# Interface mutations in a minibinder against a Brevundimonas host attachment protein

The target is a host attachment protein from Brevundimonas, or possibly one domain of it.

Target sequence: MPRKHRALFVLADGGRARFVERDPETRAFRTVREIDGAGSLAEVREERRRNPAVRSVQSATGASHTTGVEDPYRQAKAEFATGVAEAAVQALRSRGDHALILVAPARILGVLKDAIGATAPIADTLDRDLTKAPDIELERWLAPLERALNPVVPRP

Starting minibinder: DAELRREFERFLRAGMRFFRRVARRDRDREVRRLARHVAIAYRLELFRAGSTSPAEIRRLLRDLKEQFDEFVAWLEWRRRQ

Modelled complex:
Amino acid sequence: MPRKHRALFVLADGGRARFVERDPETRAFRTVREIDGAGSLAEVREERRRNPAVRSVQSATGASHTTGVEDPYRQAKAEFATGVAEAAVQALRSRGDHALILVAPARILGVLKDAIGATAPIADTLDRDLTKAPDIELERWLAPLERALNPVVPRP
Amino acid sequence: DAELRREFERFLRAGMRFFRRVARRDRDREVRRLARHVAIAYRLELFRAGSTSPAEIRRLLRDLKEQFDEFVAWLEWRRRQ
């Protein structure tokens, strides 16, 4: 029998992340870590308000400007997601038999995948923002992903 | 023991390539889904190979080779249906 893997779930959006595992004693999913990027995003928002040149560029965009690539708020969200990815890889390394599963909106999944790269395997993903779901609500979303970690080859 | 670990890593890399190919190319959705998950299991063992003891490497090689043979037998059976 190959090694049985347990799931380490990373639930994320642009401003918060939760690391979730199934508790072996209670058998319920539990949030074991929370990471909040709201402070950093608030600081970027405040800086835009105080700096007229930055605000002017963002506000004065006519039809000829593309603001998404240069948007400090979007950059801060991407930097947050990169930090979450680094924490997730470290959490995976401290757990001998876990597999990493990412649950986030597609844009955030892309950033997380890029940041993790080849440093750790990503066992599965789900395109959904579950960061606000209480632990009790997670079973229906996470249990199918957990079951898939330990594939059983069907008999003919 | 260094030779055993090199054998283990070679087996894992080859298996991972095989199952990734099946996961991309097989016409059967269930075959593709299962192969994707088996490839991940190989990737996880490769991720941990540096910290896996020689005794556990021997056990895993035996178990994964058996699983590989079971998968191939199942795949051949599915294709005949």

All structures and outcomes described here come from computational predictions of the interface rather than from measurements.

## Round 1: L44I and F47Y

The binder mutations L44I and F47Y leave predicted binding essentially unchanged, so the starting design remains the baseline. Isoleucine keeps leucine's contacts with target H5 and A99 but loses P121. Tyrosine stays against target A120 and P121 while exchanging L92 and R93 for T119. Both sites appear to tolerate a chemically similar side chain.

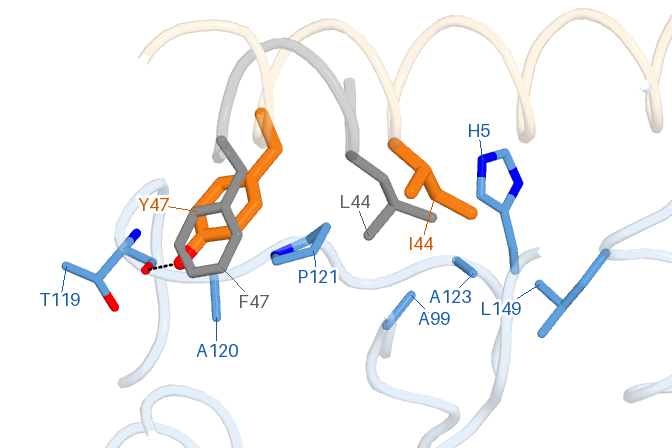
L44I and F47Y near target H5, A99 and T119 to P121, with old side chains gray, new ones orange and target residues blue. Each close-up shows one of several predicted models, with close polar atoms joined by dashes; the text follows the consensus of the predictions, so the two can differ.

## Round 2: L34A and R43V

With L34A and R43V, predicted affinity is far lower. In the baseline, binder L34 rests against target P151 and V153, while binder R43 touches target P121 and hydrogen-bonds to the A118 backbone. Shorter side chains may give up both footholds, but the variant cannot be placed reliably on the target.

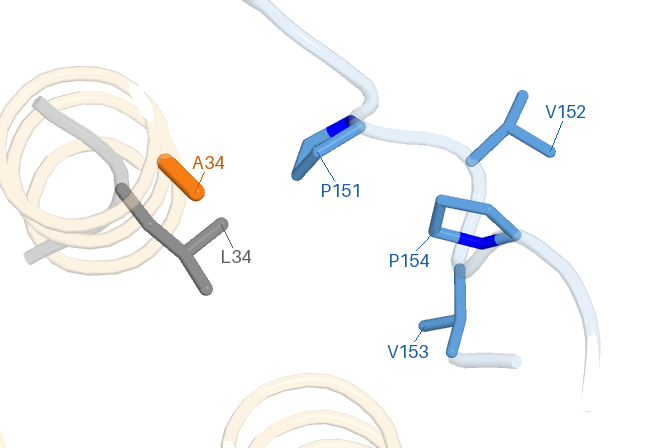
L34A beside target P151 to P154.

## Round 3: H37G and E56R

H37G and E56R come out about level in the prediction and are not kept. Glycine loses histidine's hydrogen bond to the target A148 backbone and only grazes P151. Arginine replaces a salt bridge to target R3 with a nearby like charge. The contacts would suggest a penalty, so neither original interaction seems essential.

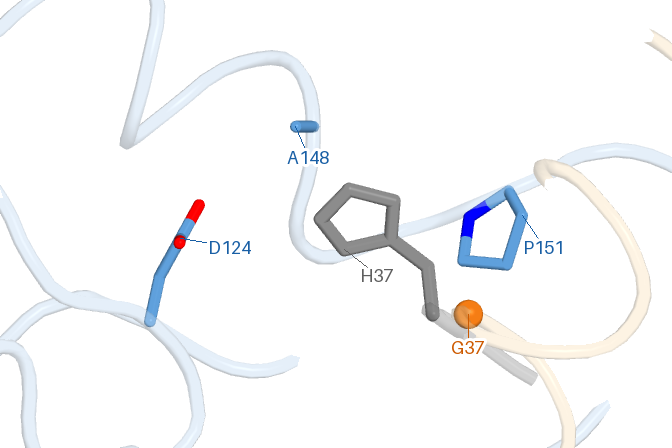
H37G with target D124, A148 and P151.

## Round 4: L34H, F47V, E70Y and F71K

The variant carrying L34H, F47V, E70Y and F71K is much less likely to bind, by the model. Baseline L34, E70 and, marginally, F71 meet target V153, while binder F47 covers the patch around target P121. Added polarity near the valine or loss of the ring at 47 could be responsible, but no dependable complex emerges to distinguish them.

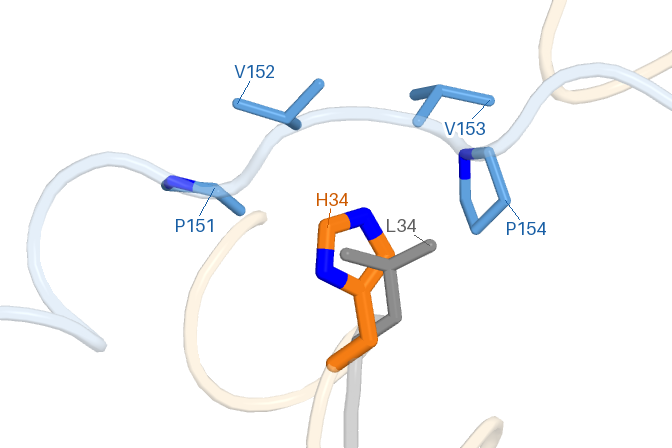
L34H, superimposed on the baseline pose, beside target P151 to P154.

## Round 5: E45K and D63N

Together, E45K and D63N reduce predicted binding. Binder E45 loses its salt bridge to target R3, and binder D63 its hydrogen bond to the target M1 backbone. Neither replacement finds a lasting contact, plausibly because a more positive surface suits the target's basic N-terminus poorly.

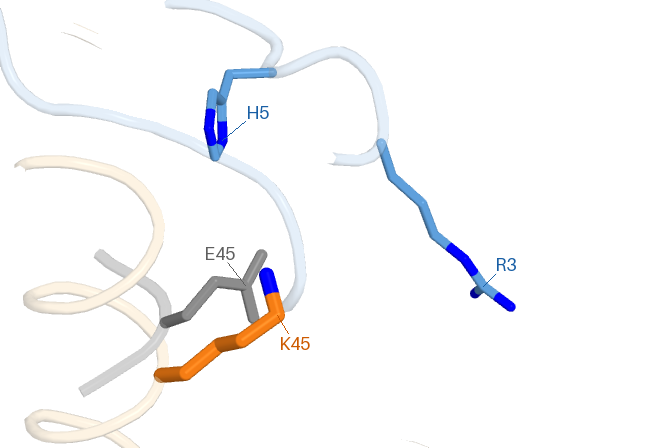
E45K with target R3 and H5.

## Round 6: R43F and F47M

R43F and F47M put the design far behind in the prediction. Phenylalanine cannot reproduce arginine's side-chain hydrogen bonding near target A118, and methionine puts a flexible chain where a ring meets target P121. Either could matter, although the variant's position is too uncertain to tell.

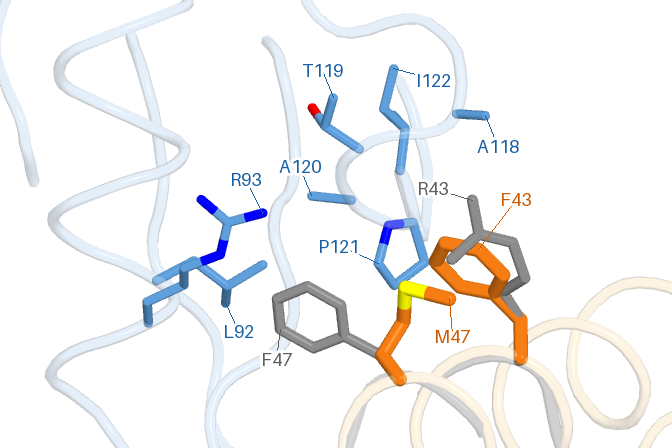
R43F and F47M, overlaid on the baseline pose, near target L92, R93 and A118 to I122.

## Round 7: L60M and W74Y

L60M and W74Y give higher predicted affinity, and this variant becomes the baseline. Methionine lies against target R3 as leucine does, and tyrosine retains tryptophan's contacts with target V153 and P154. Binder Q67 loses touch with target P2. A subtly better fit is possible, but the contacts do not explain the gain.

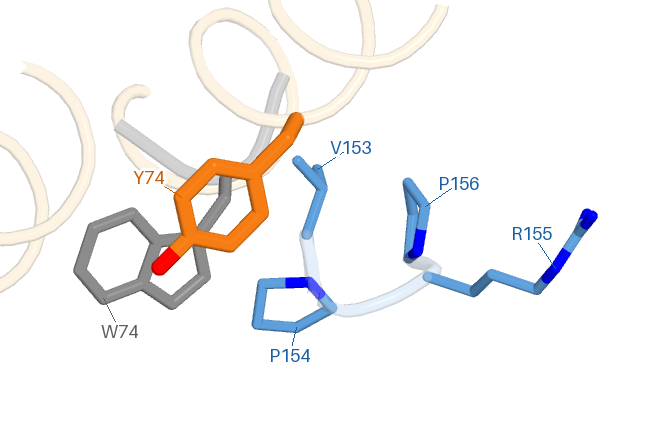
W74Y alongside target V153 to P156.

## Round 8: H37D and E45D

With H37D and E45D, predicted binding is improved, and both mutations are carried forward. Binder D37 stays against target A148 and P151 without histidine's hydrogen bond. At binder position 45, the shorter acid trades a salt bridge with target R3 for a hydrogen bond to H5.

Nearby, binder R43 gains a hydrogen bond to the target I122 backbone and binder L44 reaches target A123, although binder L34 loses its contacts. The binder's second helix may be seated more favorably, but neither mutation can be credited alone.

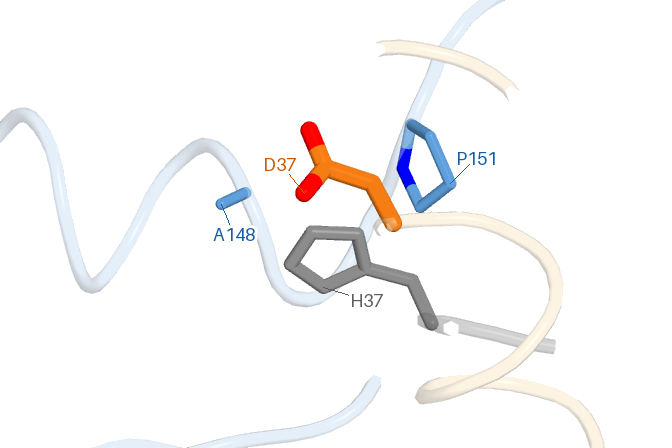
H37D next to target A148 and P151.

## Round 9: R43K and L44M

R43K and L44M lower predicted affinity. Lysine preserves the hydrogen bond to the target I122 backbone, and methionine meets the same target residues as leucine: H5, A99, P121 and A123. These largely conserved contacts offer no clear reason for the decline.

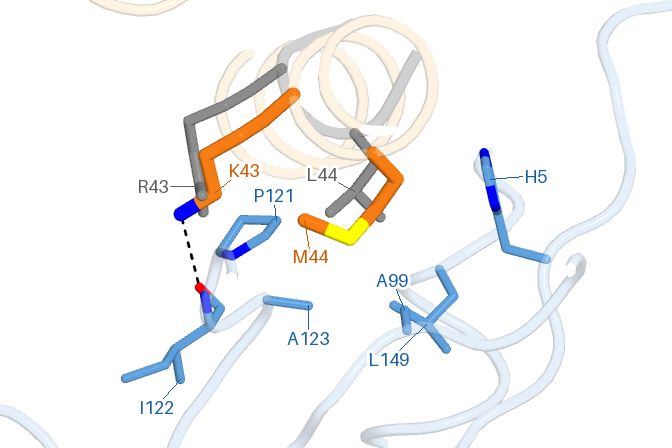
R43K and L44M among target H5, A99 and P121 to A123.

## Round 10: F47Y and E56Q

After F47Y and E56Q, predicted affinity is about the same, and the baseline stands. Tyrosine keeps the ring against target A120 and P121 and adds a hydrogen bond to the T119 backbone. Glutamine gives up the salt bridge to target R3. The effects may cancel, though rounds 1 and 3 suggest that each is simply small.

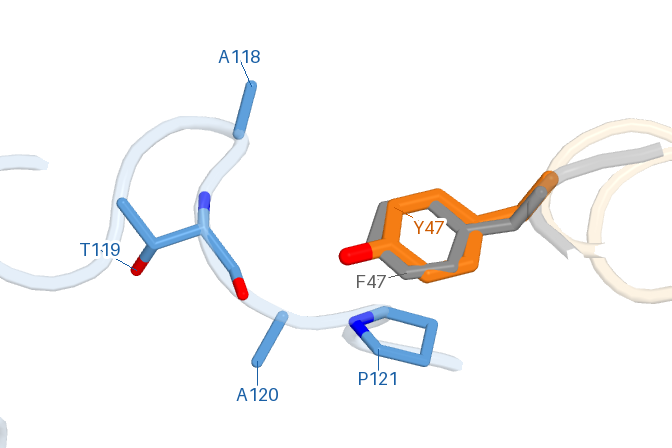
F47Y beside target A118 to P121.

## Round 11: R33L, V38L, F47H and R48L

The combination of R33L, V38L, F47H and R48L comes out ahead in the prediction and becomes the baseline. Binder position 33 has no persistent target contact before or after. Leucine at 38 maintains contact with target P151, and histidine at 47 keeps target P121 while losing A120.

At binder position 48, arginine hydrogen-bonds to the backbone of target G96 and H98 but sits near the positive R3. Leucine instead lies against that target arginine, which now forms a salt bridge with binder D45. Relief of charge repulsion is a plausible explanation, though R48L is never tested alone.

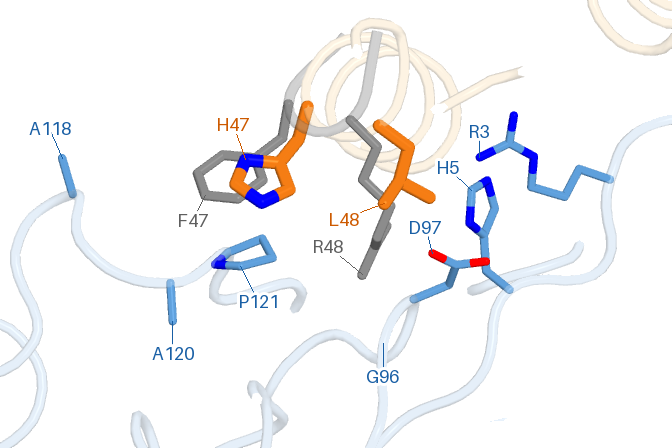
R48L and F47H near target R3, H5, G96, D97, A120 and P121.

## Round 12: R43K and L64A

R43K and L64A make the design less likely to bind, by the model. Lysine again holds the target I122 backbone, but alanine loses leucine's contact with target P2. Binder D63 also releases target M1, and binder D45 loses its salt bridge. A looser hold on the target's N-terminus may contribute, as may R43K, which is shared with round 9.

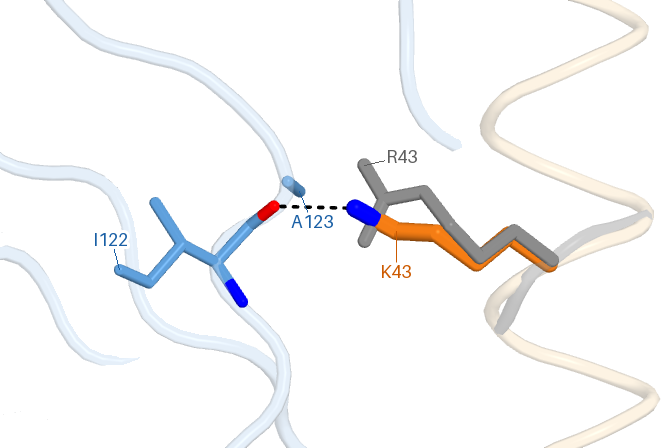
R43K with target I122 and A123.

## Round 13: H47L and M60D

H47L and M60D sharply reduce predicted binding. Leucine still touches target P121. Aspartate replaces methionine's packing against target R3 with a salt bridge, while binder L48 and E56 lose their contacts with that arginine. The new charge pair apparently cannot offset the lost nonpolar cover, the lost ring at binder position 47, or both.

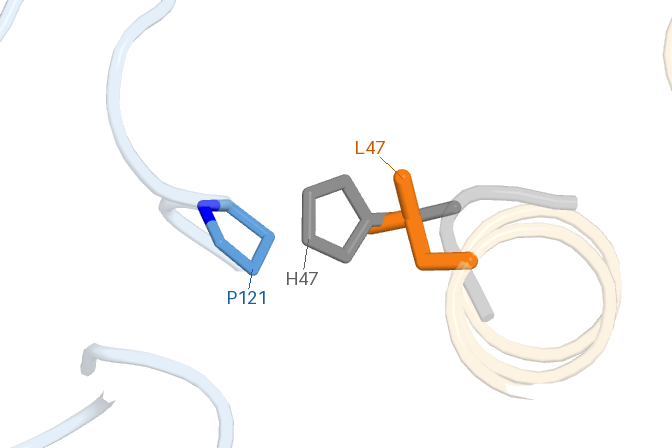
H47L against target P121.

## Round 14: L34K, R36D, L38E and L48I

With L34K, R36D, L38E and L48I, the design falls far behind in the prediction. Charges replace the leucines facing target V153 and P151, an acid replaces the salt-bridge partner of target D124, and the side chain beside target R3 changes shape. Repulsion and poorer nonpolar packing are likely costs, but there is no trustworthy bound structure to check.

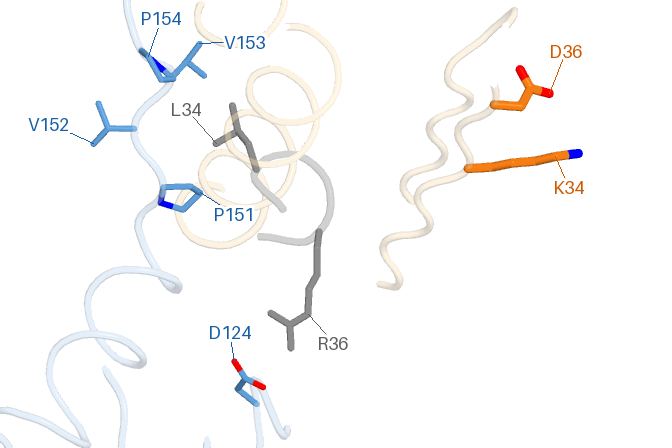
L34K and R36D, placed on the baseline pose, near target D124 and P151 to P154.

## Round 15: A41G and L44M

For A41G with L44M, predicted affinity is lower. Binder A41 touches target P151 and hydrogen-bonds through its own backbone to target H5, whereas glycine only brushes H5. Methionine at 44 exchanges target A123 for P121. Glycine may loosen the helix, but L44M also appears in round 9 and could share the cost.

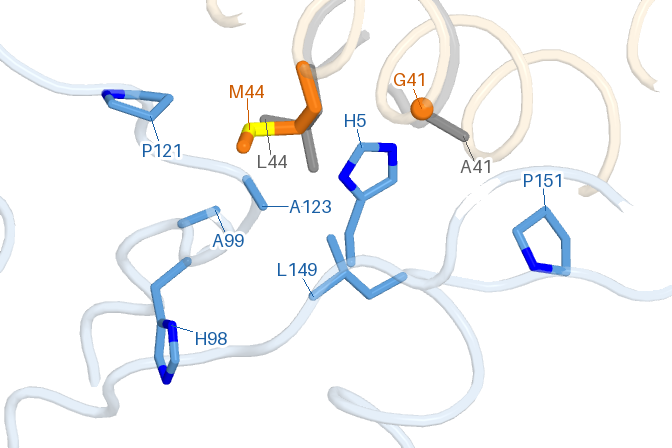
A41G and L44M among target H5, A99, P121, A123 and P151.

## Round 16: D45T, E56D, L64F and E70V

D45T, E56D, L64F and E70V leave predicted binding reduced. Threonine keeps the hydrogen bond to target H5, but neither it nor the shortened acid at 56 forms a salt bridge with target R3. Phenylalanine still meets target P2, and valine touches target V153 and R155 without glutamate's salt bridge to the latter. Weaker charge pairing with both ends of the target is a reasonable inference.

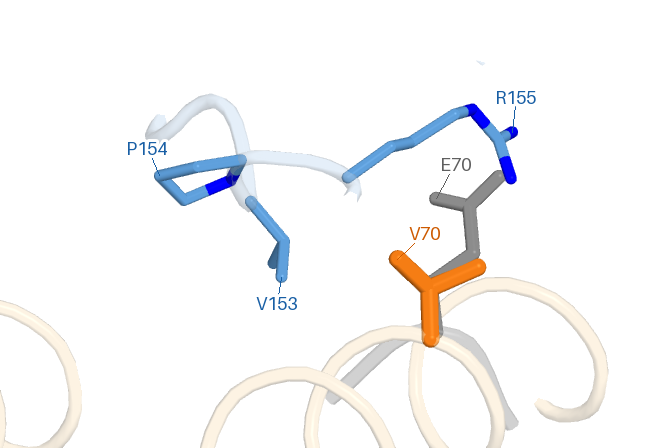
E70V beside target V153, P154 and R155.

## Round 17: L38R, L48R, T52I and E56D

L38R, L48R, T52I and E56D yield much lower predicted affinity. Binder R38 still touches target P151, now bringing a charge to a nonpolar site. Binder R48 hydrogen-bonds to the backbone of target R3, but that residue loses its hydrogen bond with binder T52, its salt bridges with binder D45 and E56, and its contact with binder M60. Disruption of this cluster probably contributes.

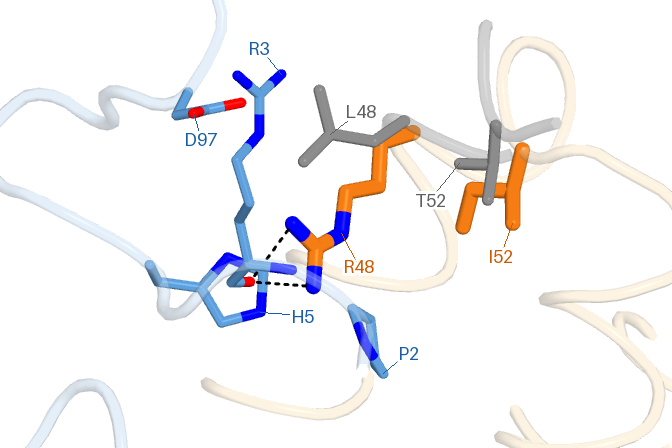
L48R and T52I near target P2, R3, H5 and D97.

## The final design

The best design is that of round 11, with predicted affinity far higher than at the start. It carries R33L, H37D, V38L, E45D, F47H, R48L, L60M and W74Y, and its interface is modelled with confidence.

Final sequence: DAELRREFERFLRAGMRFFRRVARRDRDREVRLLARDLAIAYRLDLHLAGSTSPAEIRRMLRDLKEQFDEFVAYLEWRRRQ

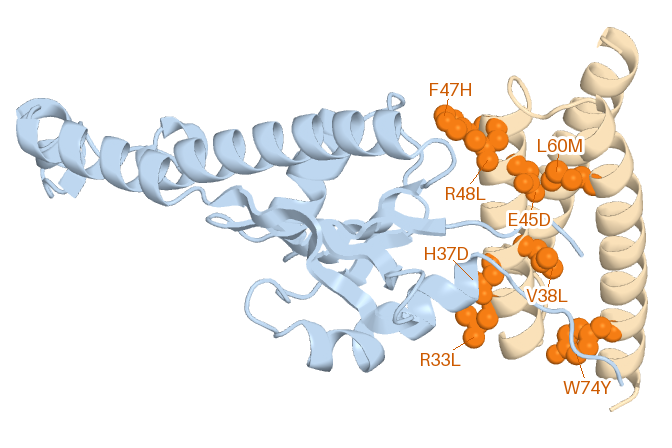
The final complex, with the target pale blue, the binder pale orange and side chains that differ from the start as orange spheres.

## What the target wants from a binder

The binder's second and third helices carry the interface. Because mutations always come in groups, preferences at single positions remain inferences.

At the target's N-terminus, the predictions favor acidic and nonpolar side chains together. Binder D45 pairs with target R3 and H5, while binder L48, M60 and the loop residue T52 surround that arginine. Binder D63 and L64 hold target M1 and P2. The salt bridge from binder E56 appears dispensable.

Around target H5, A99 and P121 to D124, they favor alanine at binder position 41, arginine at 36 and 43, leucine or isoleucine at 44, and an aromatic ring at 47, whether phenylalanine, tyrosine or histidine. Along target P151 to P156, they favor leucines at binder positions 34 and 38 and aromatics at 74 and 77, with binder E70 facing target R155.

The changes to avoid are those found only in variants with reduced predicted binding: replacing binder L34, R43 or L64, removing the acid at 45, adding charge at 38 or 60, and placing glycine at 41, methionine at 44 or an aliphatic side chain at 47.